Variants of a minibinder against ribosomal protein bS20

The target was bS20, a protein of the small ribosomal subunit, from Chloroflexota. The site studied was a mostly helical surface rich in arginine and lysine, with a few hydrophobic and acidic side chains among them.

Target sequence: MPSKKSHRVSVRRNLRNAPLRTKAKNLITSARTAIESNDLDNAQELVQNAVSALDKAAKKGAVHKSNASRRKSRIMTQLAEAKKGQ

Starting binder, 92 residues: MKLSKEEARFFYRLDYLLEEAYDYFMDPPEERAKAAEKFEREVEKLIKESPLSKEEIVRLMKALSEERKREGIPTDEGIDESFEEFIERLSQ

Here is the predicted structure of the unmutated complex.
Amino acid sequence: MPSKKSHRVSVRRNLRNAPLRTKAKNLITSARTAIESNDLDNAQELVQNAVSALDKAAKKGAVHKSNASRRKSRIMTQLAEAKKGQ
Amino acid sequence: MKLSKEEARFFYRLDYLLEEAYDYFMDPPEERAKAAEKFEREVEKLIKESPLSKEEIVRLMKALSEERKREGIPTDEGIDESFEEFIERLSQ
């Protein structure tokens, strides 16, 4: 069982981190939706916002840096592939 | 790997669901368990909403599983177990 001290630290970290994770998730979803709809000008802006949110979340420790880097790479690649299909 | 529009939609959405679930790997076991449960619900929804056949979905899920193993991506046993269970159920 985790100690009381370890549990309290984890609860405070979750309260800080959950909004950062949620913001990054929402922006990724918005960017992905725009790419899938071929709304590429909007998608460009949304990808930039998602990348910024992932960077902030990683800096604050809300997401692992390697996972944030992978998500950024994925969404940027999806945008690039969608632009090539134009 | 060349993916059709619907294959890419499923593949990348599934990948994002996995990455979101793994965000909790540093959290207490209760929070990791909740993340695994949420992952299962969201994958079920993704499968239900997909126009792809069962065989196409299984192929994409297996391809993603192999890609992640090859890349050595940080993982959580509970999330991995749930993902492999989905693949197994759909393969039957």
């Amino acid at each position: 069982m985790p100690s009381k001290k370890s549990h309290r630290v984890s609860v405070r970290r979750n309260l800080r981190n959950a909004p950062l994770r949620t913001k990054a998730k929402n922006l990724i979803t918005s960017a992905r939706t725009a790419i899938e709809s071929n709304d590429l000008d909007n998608a460009q802006e949304l990808v930039q916002n998602a990348v910024s949110a992932l960077d902030k979340a990683a800096k604050k420790g809300a997401v692992h840096k390697s996972n944030a880097s992978r998500r950024k790479s994925r969404i940027m690649t999806q945008l690039a592939e969608a632009k090539k299909g134009q | 790997m060349k993916l059709s529009k619907e294959e890419a939609r499923f593949f990348y959405r599934l990948d994002y669901l996995l990455e979101e679930a793994y965000d909790y790997f540093m959290d207490p076991p209760e929070e990791r368990a909740k993340a695994a449960e949420k992952f299962e619900r969201e994958v079920e929804k993704l499968i239900k909403e997909s126009p792809l056949s069962k065989e196409e979905i299984v192929r994409l899920m297996k391809a993603l599983s192999e890609e992640r193993k090859r890349e050595g991506i940080p993982t959580d046993e509970g999330i991995d177990e749930s993902f492999e269970e989905f693949i197994e159920r759909l393969s039957q």

All structures and binding effects described here were computed, and however reasonable they look, none was measured. Each candidate carried one swap and was compared with the incumbent, the best design up to that point.

Candidate 1. E67->R reversed a charge in the binder's third helix. The starting design could not be placed reliably on the target, so none of its residues, E67 included, had known partners. Predicted affinity was lower. The variant's placement was also uncertain, though another arginine may have been unwelcome near so basic a target.

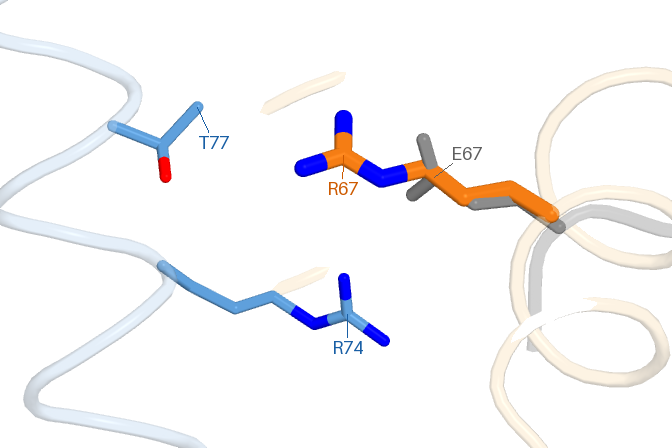
E67->R near target R74 and T77, with the old binder overlaid on the new pose, the old side chain gray, the new one orange and target residues blue. These views use one predicted model apiece and draw its polar contacts as dashes; the description keeps to bonds found in a majority of the models.

Candidate 2. E19->Q replaced a first-helix glutamate, its contacts unknown, with a neutral amide of similar size. The result was a predicted loss. No dependable pose emerged to explain it.

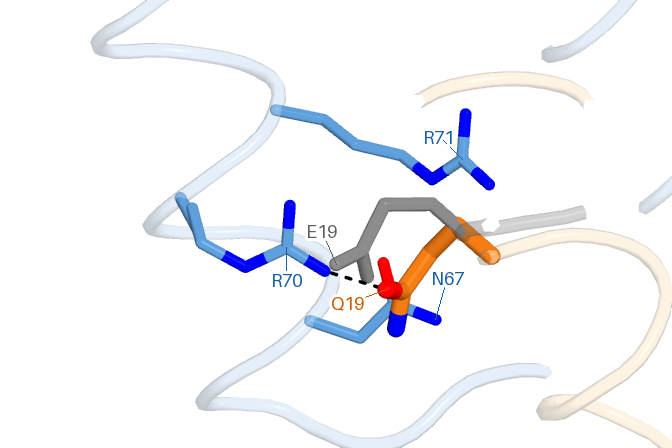
E19->Q beside target N67, R70 and R71.

Candidate 3. D15->L put a hydrophobic side chain in place of another first-helix acid with no assigned partner. Predicted affinity fell. The binding mode remained unresolved, but giving up a negative charge plausibly reduced attraction to the target.

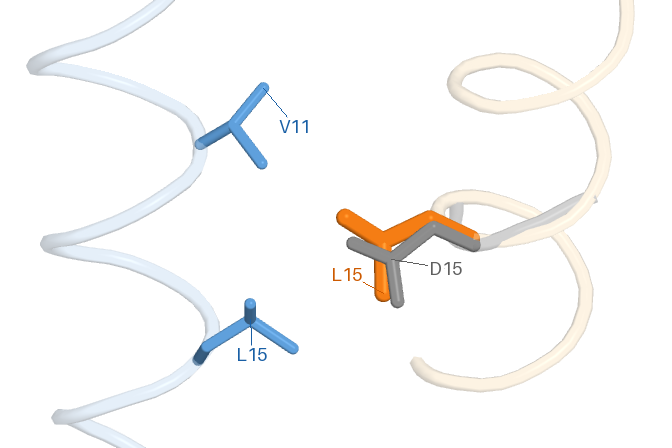
D15->L near target V11 and L15, with the old binder overlaid on the new pose.

Candidate 4. Y12->R exchanged a first-helix aromatic ring, whose neighbours on the target were uncertain, for a flexible cation. This gave a predicted loss. Without a trustworthy complex, the effects of the missing ring and the added charge could not be separated.

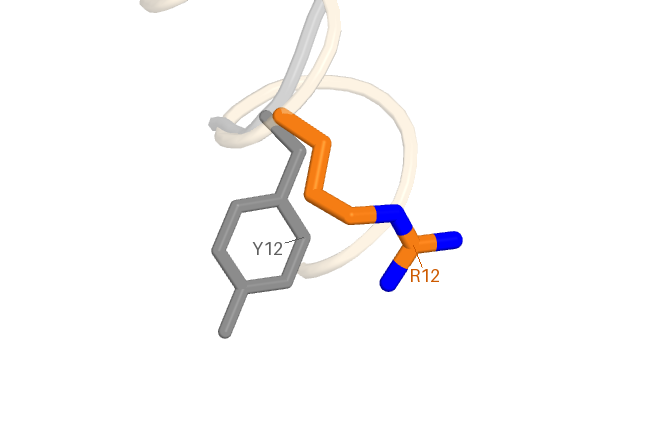
Y12->R, with the old binder overlaid on the new pose and no target residue near enough to draw.

Candidate 5. Y12->L replaced the same tyrosine with a smaller aliphatic residue. Predicted affinity was again lower, and the pose unsettled. Since a charged and an uncharged replacement both fared poorly, the tyrosine itself probably contributed something.

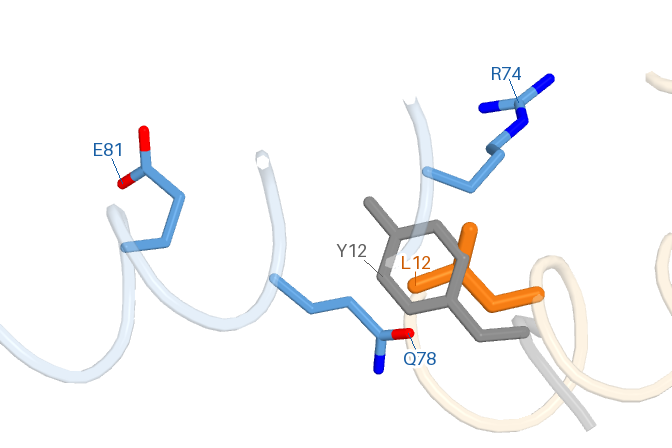
Y12->L beside target R74, Q78 and E81.

Candidate 6. R13->Y turned the adjacent binder arginine, also without defined contacts, into an aromatic residue. A predicted loss left the starting design as the incumbent. The model was too uncertain to supply a reason.

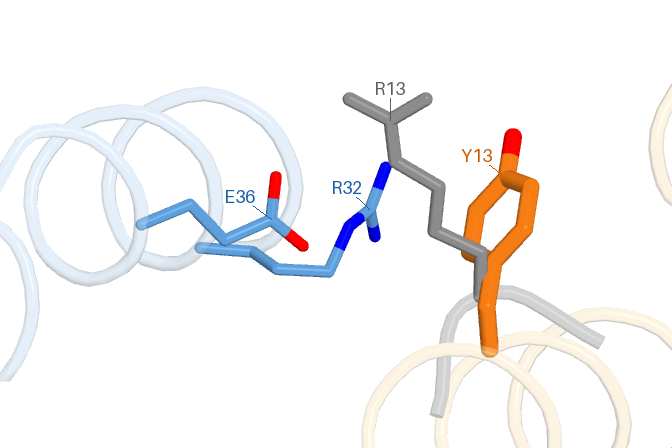
R13->Y beside target R32 and E36.

Candidate 7. E19->S replaced the first-helix glutamate, its partners still undefined, with a short hydroxyl side chain. The predicted gain was large, and this candidate became the incumbent. The binder now had a well-defined pose, in which S19 lay against target R71 and made a backbone hydrogen bond to target N67. A small residue may have helped the helix settle, which would fit the poor showing of the longer glutamine, although the contacts did not establish this.

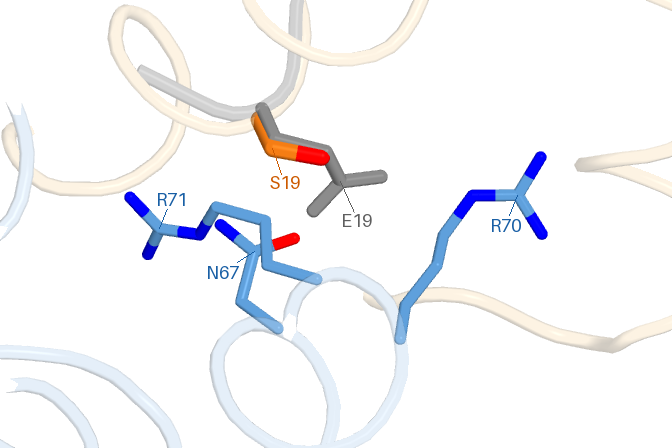
E19->S beside target N67, R70 and R71.

Candidate 8. R9->I removed a first-helix arginine that rested against target E36 and formed a salt bridge with it. Predicted affinity was higher, and the swap was carried forward with S19. I9 still touched E36, while binder R13 took over the salt bridge. Farther off, binder M26 lost its backbone hydrogen bond to target R13, and binder P28 its contact with target S10. Perhaps one arginine sufficed for E36, so the swap shed positive charge while preserving both packing and ion pairing.

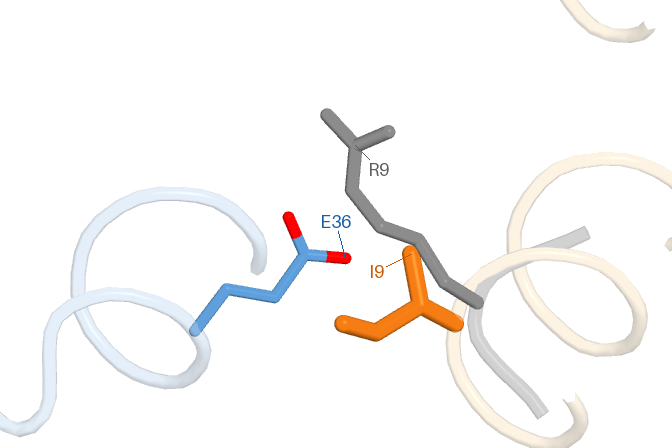
R9->I beside target E36.

Candidate 9. R68->V changed a third-helix arginine that pressed against target R70, holding two positive charges close together. A large predicted gain made this the incumbent, now carrying I9, S19 and V68. The valine only grazed R70. Binder E20 gained contact with target R71 and binder Y24 with target R21, while binder D15 stopped packing against R70. Relief of charge repulsion was probably part of the benefit, since valine added little direct contact.

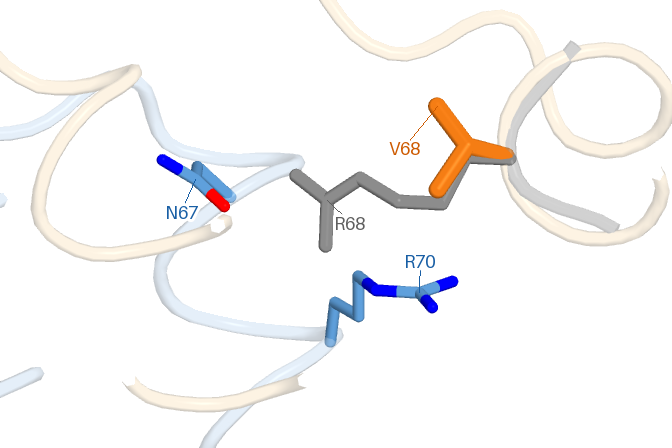
R68->V beside target N67 and R70.

Candidate 10. Y16->L replaced a first-helix tyrosine nestled among target I28, R32, R71, R74, I75 and Q78, with hydrogen bonds to Q78 and the backbone of I75. Predicted affinity was far lower. Leucine merely brushed I28 and R71. Binder Y12 lost its hydrogen bond to target E81, and the recently gained packing of E20 and Y24 disappeared. Hydrophobicity apparently could not substitute for tyrosine's reach and hydroxyl group.

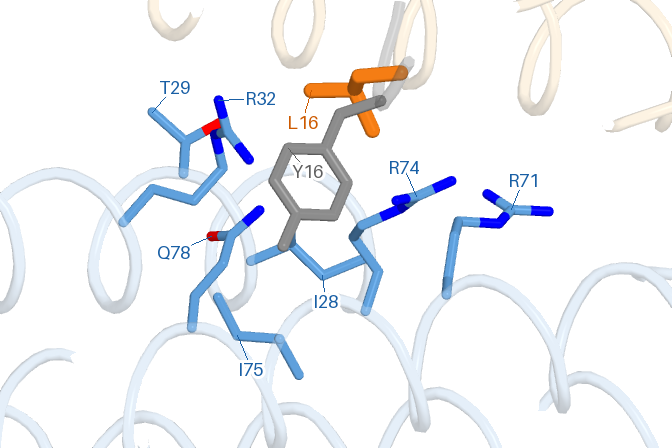
Y16->L among target I28, R32, R71, R74, I75 and Q78.

Candidate 11. Y16->H put a smaller, polar ring into the pocket that tyrosine filled. The predicted loss was large. Histidine kept contact with target I28 and I75 but made neither hydrogen bond. Binder E20 and Y24 lost the same packing, and the salt bridge from binder E42 to target K25 broke. This ring was likely too short to reach tyrosine's polar partners.

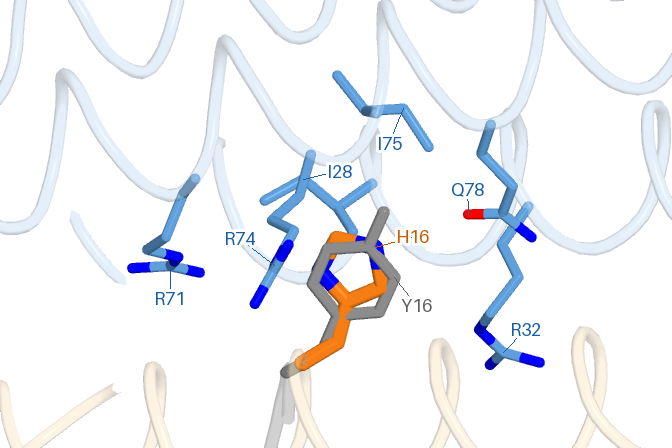
Y16->H among target I28, R32, R71, R74, I75 and Q78.

Candidate 12. Y16->T traded the hydrogen-bonded tyrosine for a short, branched residue that also bears a hydroxyl. Predicted affinity dropped steeply. Threonine scarcely reached target I28 and R32, and the same E20, Y24 and E42 contacts were lost. A hydroxyl so near the backbone presumably could not serve the far end of the pocket.

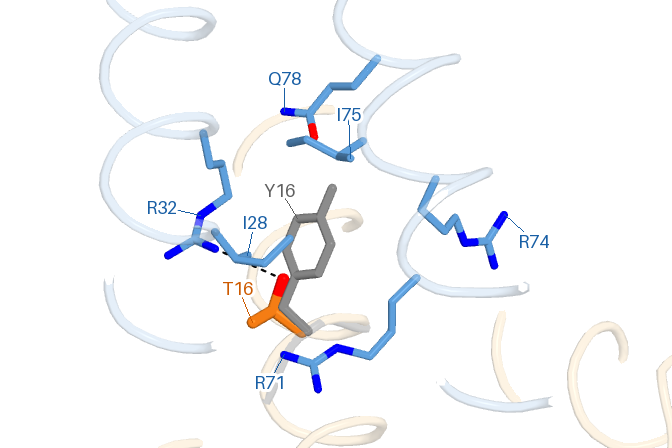
Y16->T among target I28, R32, R71, R74, I75 and Q78.

Candidate 13. Y16->R introduced a long cation where tyrosine lay among the target's isoleucines and arginines. It brought a large predicted loss, and the incumbent kept Y16. The variant could no longer be positioned with confidence. Length alone seemed insufficient, and repulsion from target R32, R71 and R74 may have added to the cost of losing the ring.

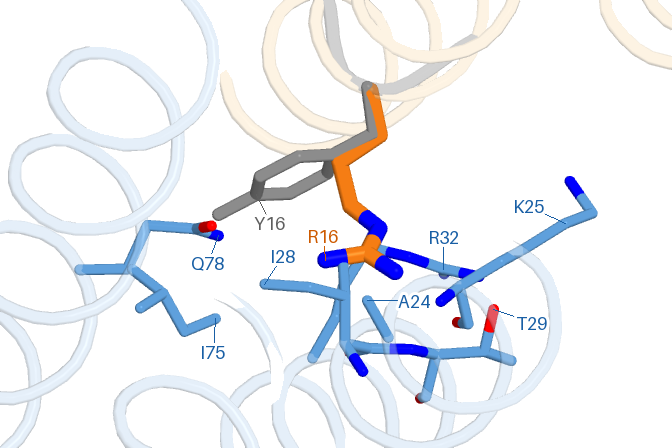
Y16->R overlaid on the earlier design's pose, near target K25, I28, R32, I75 and Q78.

Candidate 14. S19->E restored the starting glutamate in place of the serine that contacted target N67 and R71. Predicted affinity was essentially unchanged, so S19 stayed. E19 lay against target R70 and R71 and formed a salt bridge with R70, while binder E20 lost its packing on R71. Serine's earlier advantage thus appeared to depend on the rest of the binder. Glutamate may have been easier to accommodate once binder R68 no longer crowded R70, but position 9 had also changed in between.

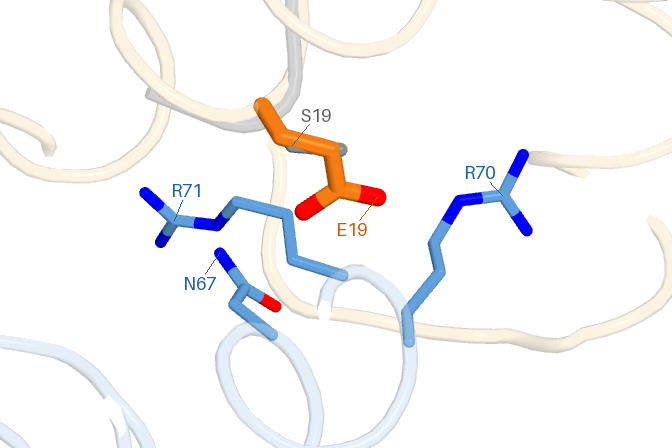
S19->E beside target N67, R70 and R71.

Candidate 15. D23->A trimmed a first-helix aspartate that touched target V63, hydrogen-bonded to N67, paired with R71 and made a backbone hydrogen bond to R21. There was no clear predicted gain or loss, and D23 was retained. Alanine kept only the backbone bond. Binder Y16 also lost its R71 contact and its hydrogen bond to I75, and binder E20 its salt bridge with target K25. The contacts did not explain why so much could go at so little cost.

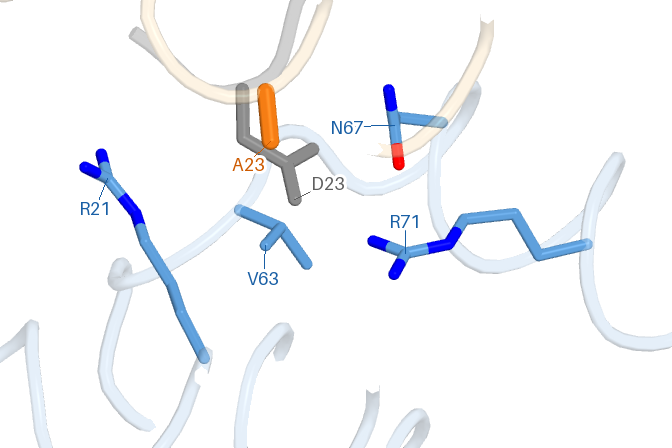
D23->A beside target R21, V63, N67 and R71.

Candidate 16. V68->A shortened the third-helix valine that lightly touched target R70. Predicted affinity was much lower, and no reliable pose remained. Alanine is as uncharged as valine, so removing the arginine's charge could not be the whole story here. Some side-chain bulk may have been needed, though valine's faint contact did not account for so large an effect.

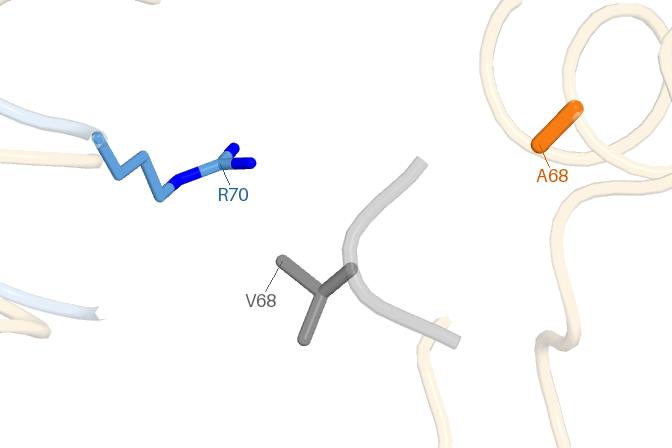
V68->A overlaid on the earlier design's pose, near target R70.

Candidate 17. V68->N replaced that valine at the edge of target R70 with a polar residue of comparable size. Predicted affinity held about level, and the incumbent stood. N68 hydrogen-bonded to R70 and binder S19 gained a hydrogen bond to target R71, while binder Y12 lost its bond to target E81. Taken together, the variants suggested that position 68 suited a neutral, medium-sized side chain, polar or not.

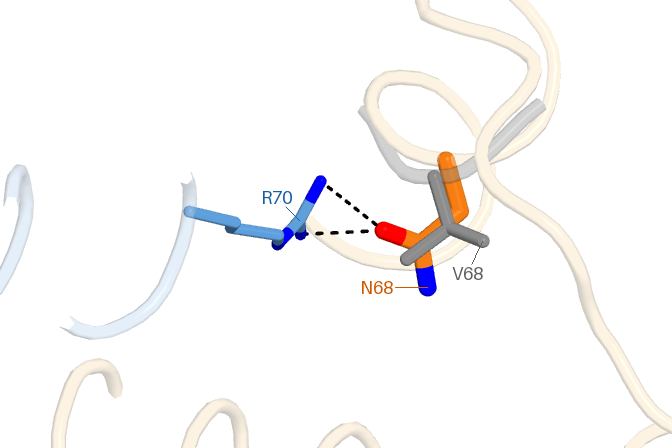
V68->N beside target R70.

The best design overall was candidate 9, R9->I/E19->S/R68->V, which had a confidently modelled interface and a large predicted gain over the start.

Final sequence: MKLSKEEAIFFYRLDYLLSEAYDYFMDPPEERAKAAEKFEREVEKLIKESPLSKEEIVRLMKALSEEVKREGIPTDEGIDESFEEFIERLSQ

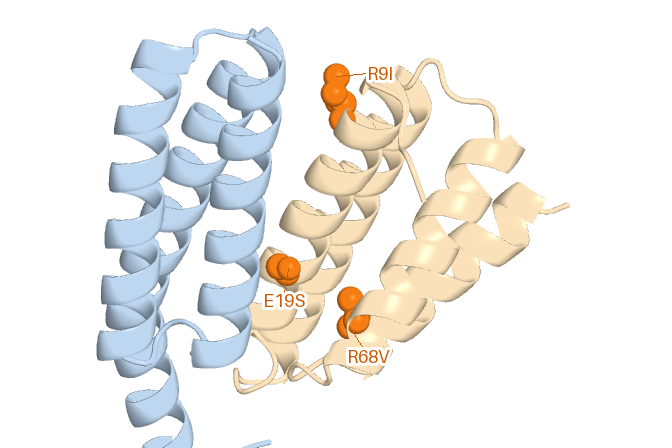
The whole final complex, with the target pale blue, the binder pale orange and the side chains that differ from the start as orange spheres.

The predictions favored a binder that laid its first helix along the site, anchored by Y16. Its ring sat among target I28, I75 and the surrounding arginines, its hydroxyl reached Q78 and the I75 backbone, and leucine, histidine, threonine and arginine all gave large predicted losses. Nearby, binder Y12 met target R74, Q78 and E81, while binder I9 and R13 shared target E36, one packing and the other pairing charges. Keeping Y12 and R13 was favored, although they were varied only in the starting design.

Around this anchor, the preferred model matched the target's basic residues with acids: binder D15 and E67 with target R70 and R74, binder E71 with target R70, binder E20 and E42 with target K25, and binder D27 with target R21. Not every salt bridge mattered, since binder position 23 tolerated alanine. Serine was the safest choice at position 19, with glutamate its equal once I9 and V68 were present, and position 68 did best with valine or asparagine. The predictions argued against replacing Y16, giving up the acids at 15 and 67, shrinking position 68 to alanine, or setting a positive charge beside target R70.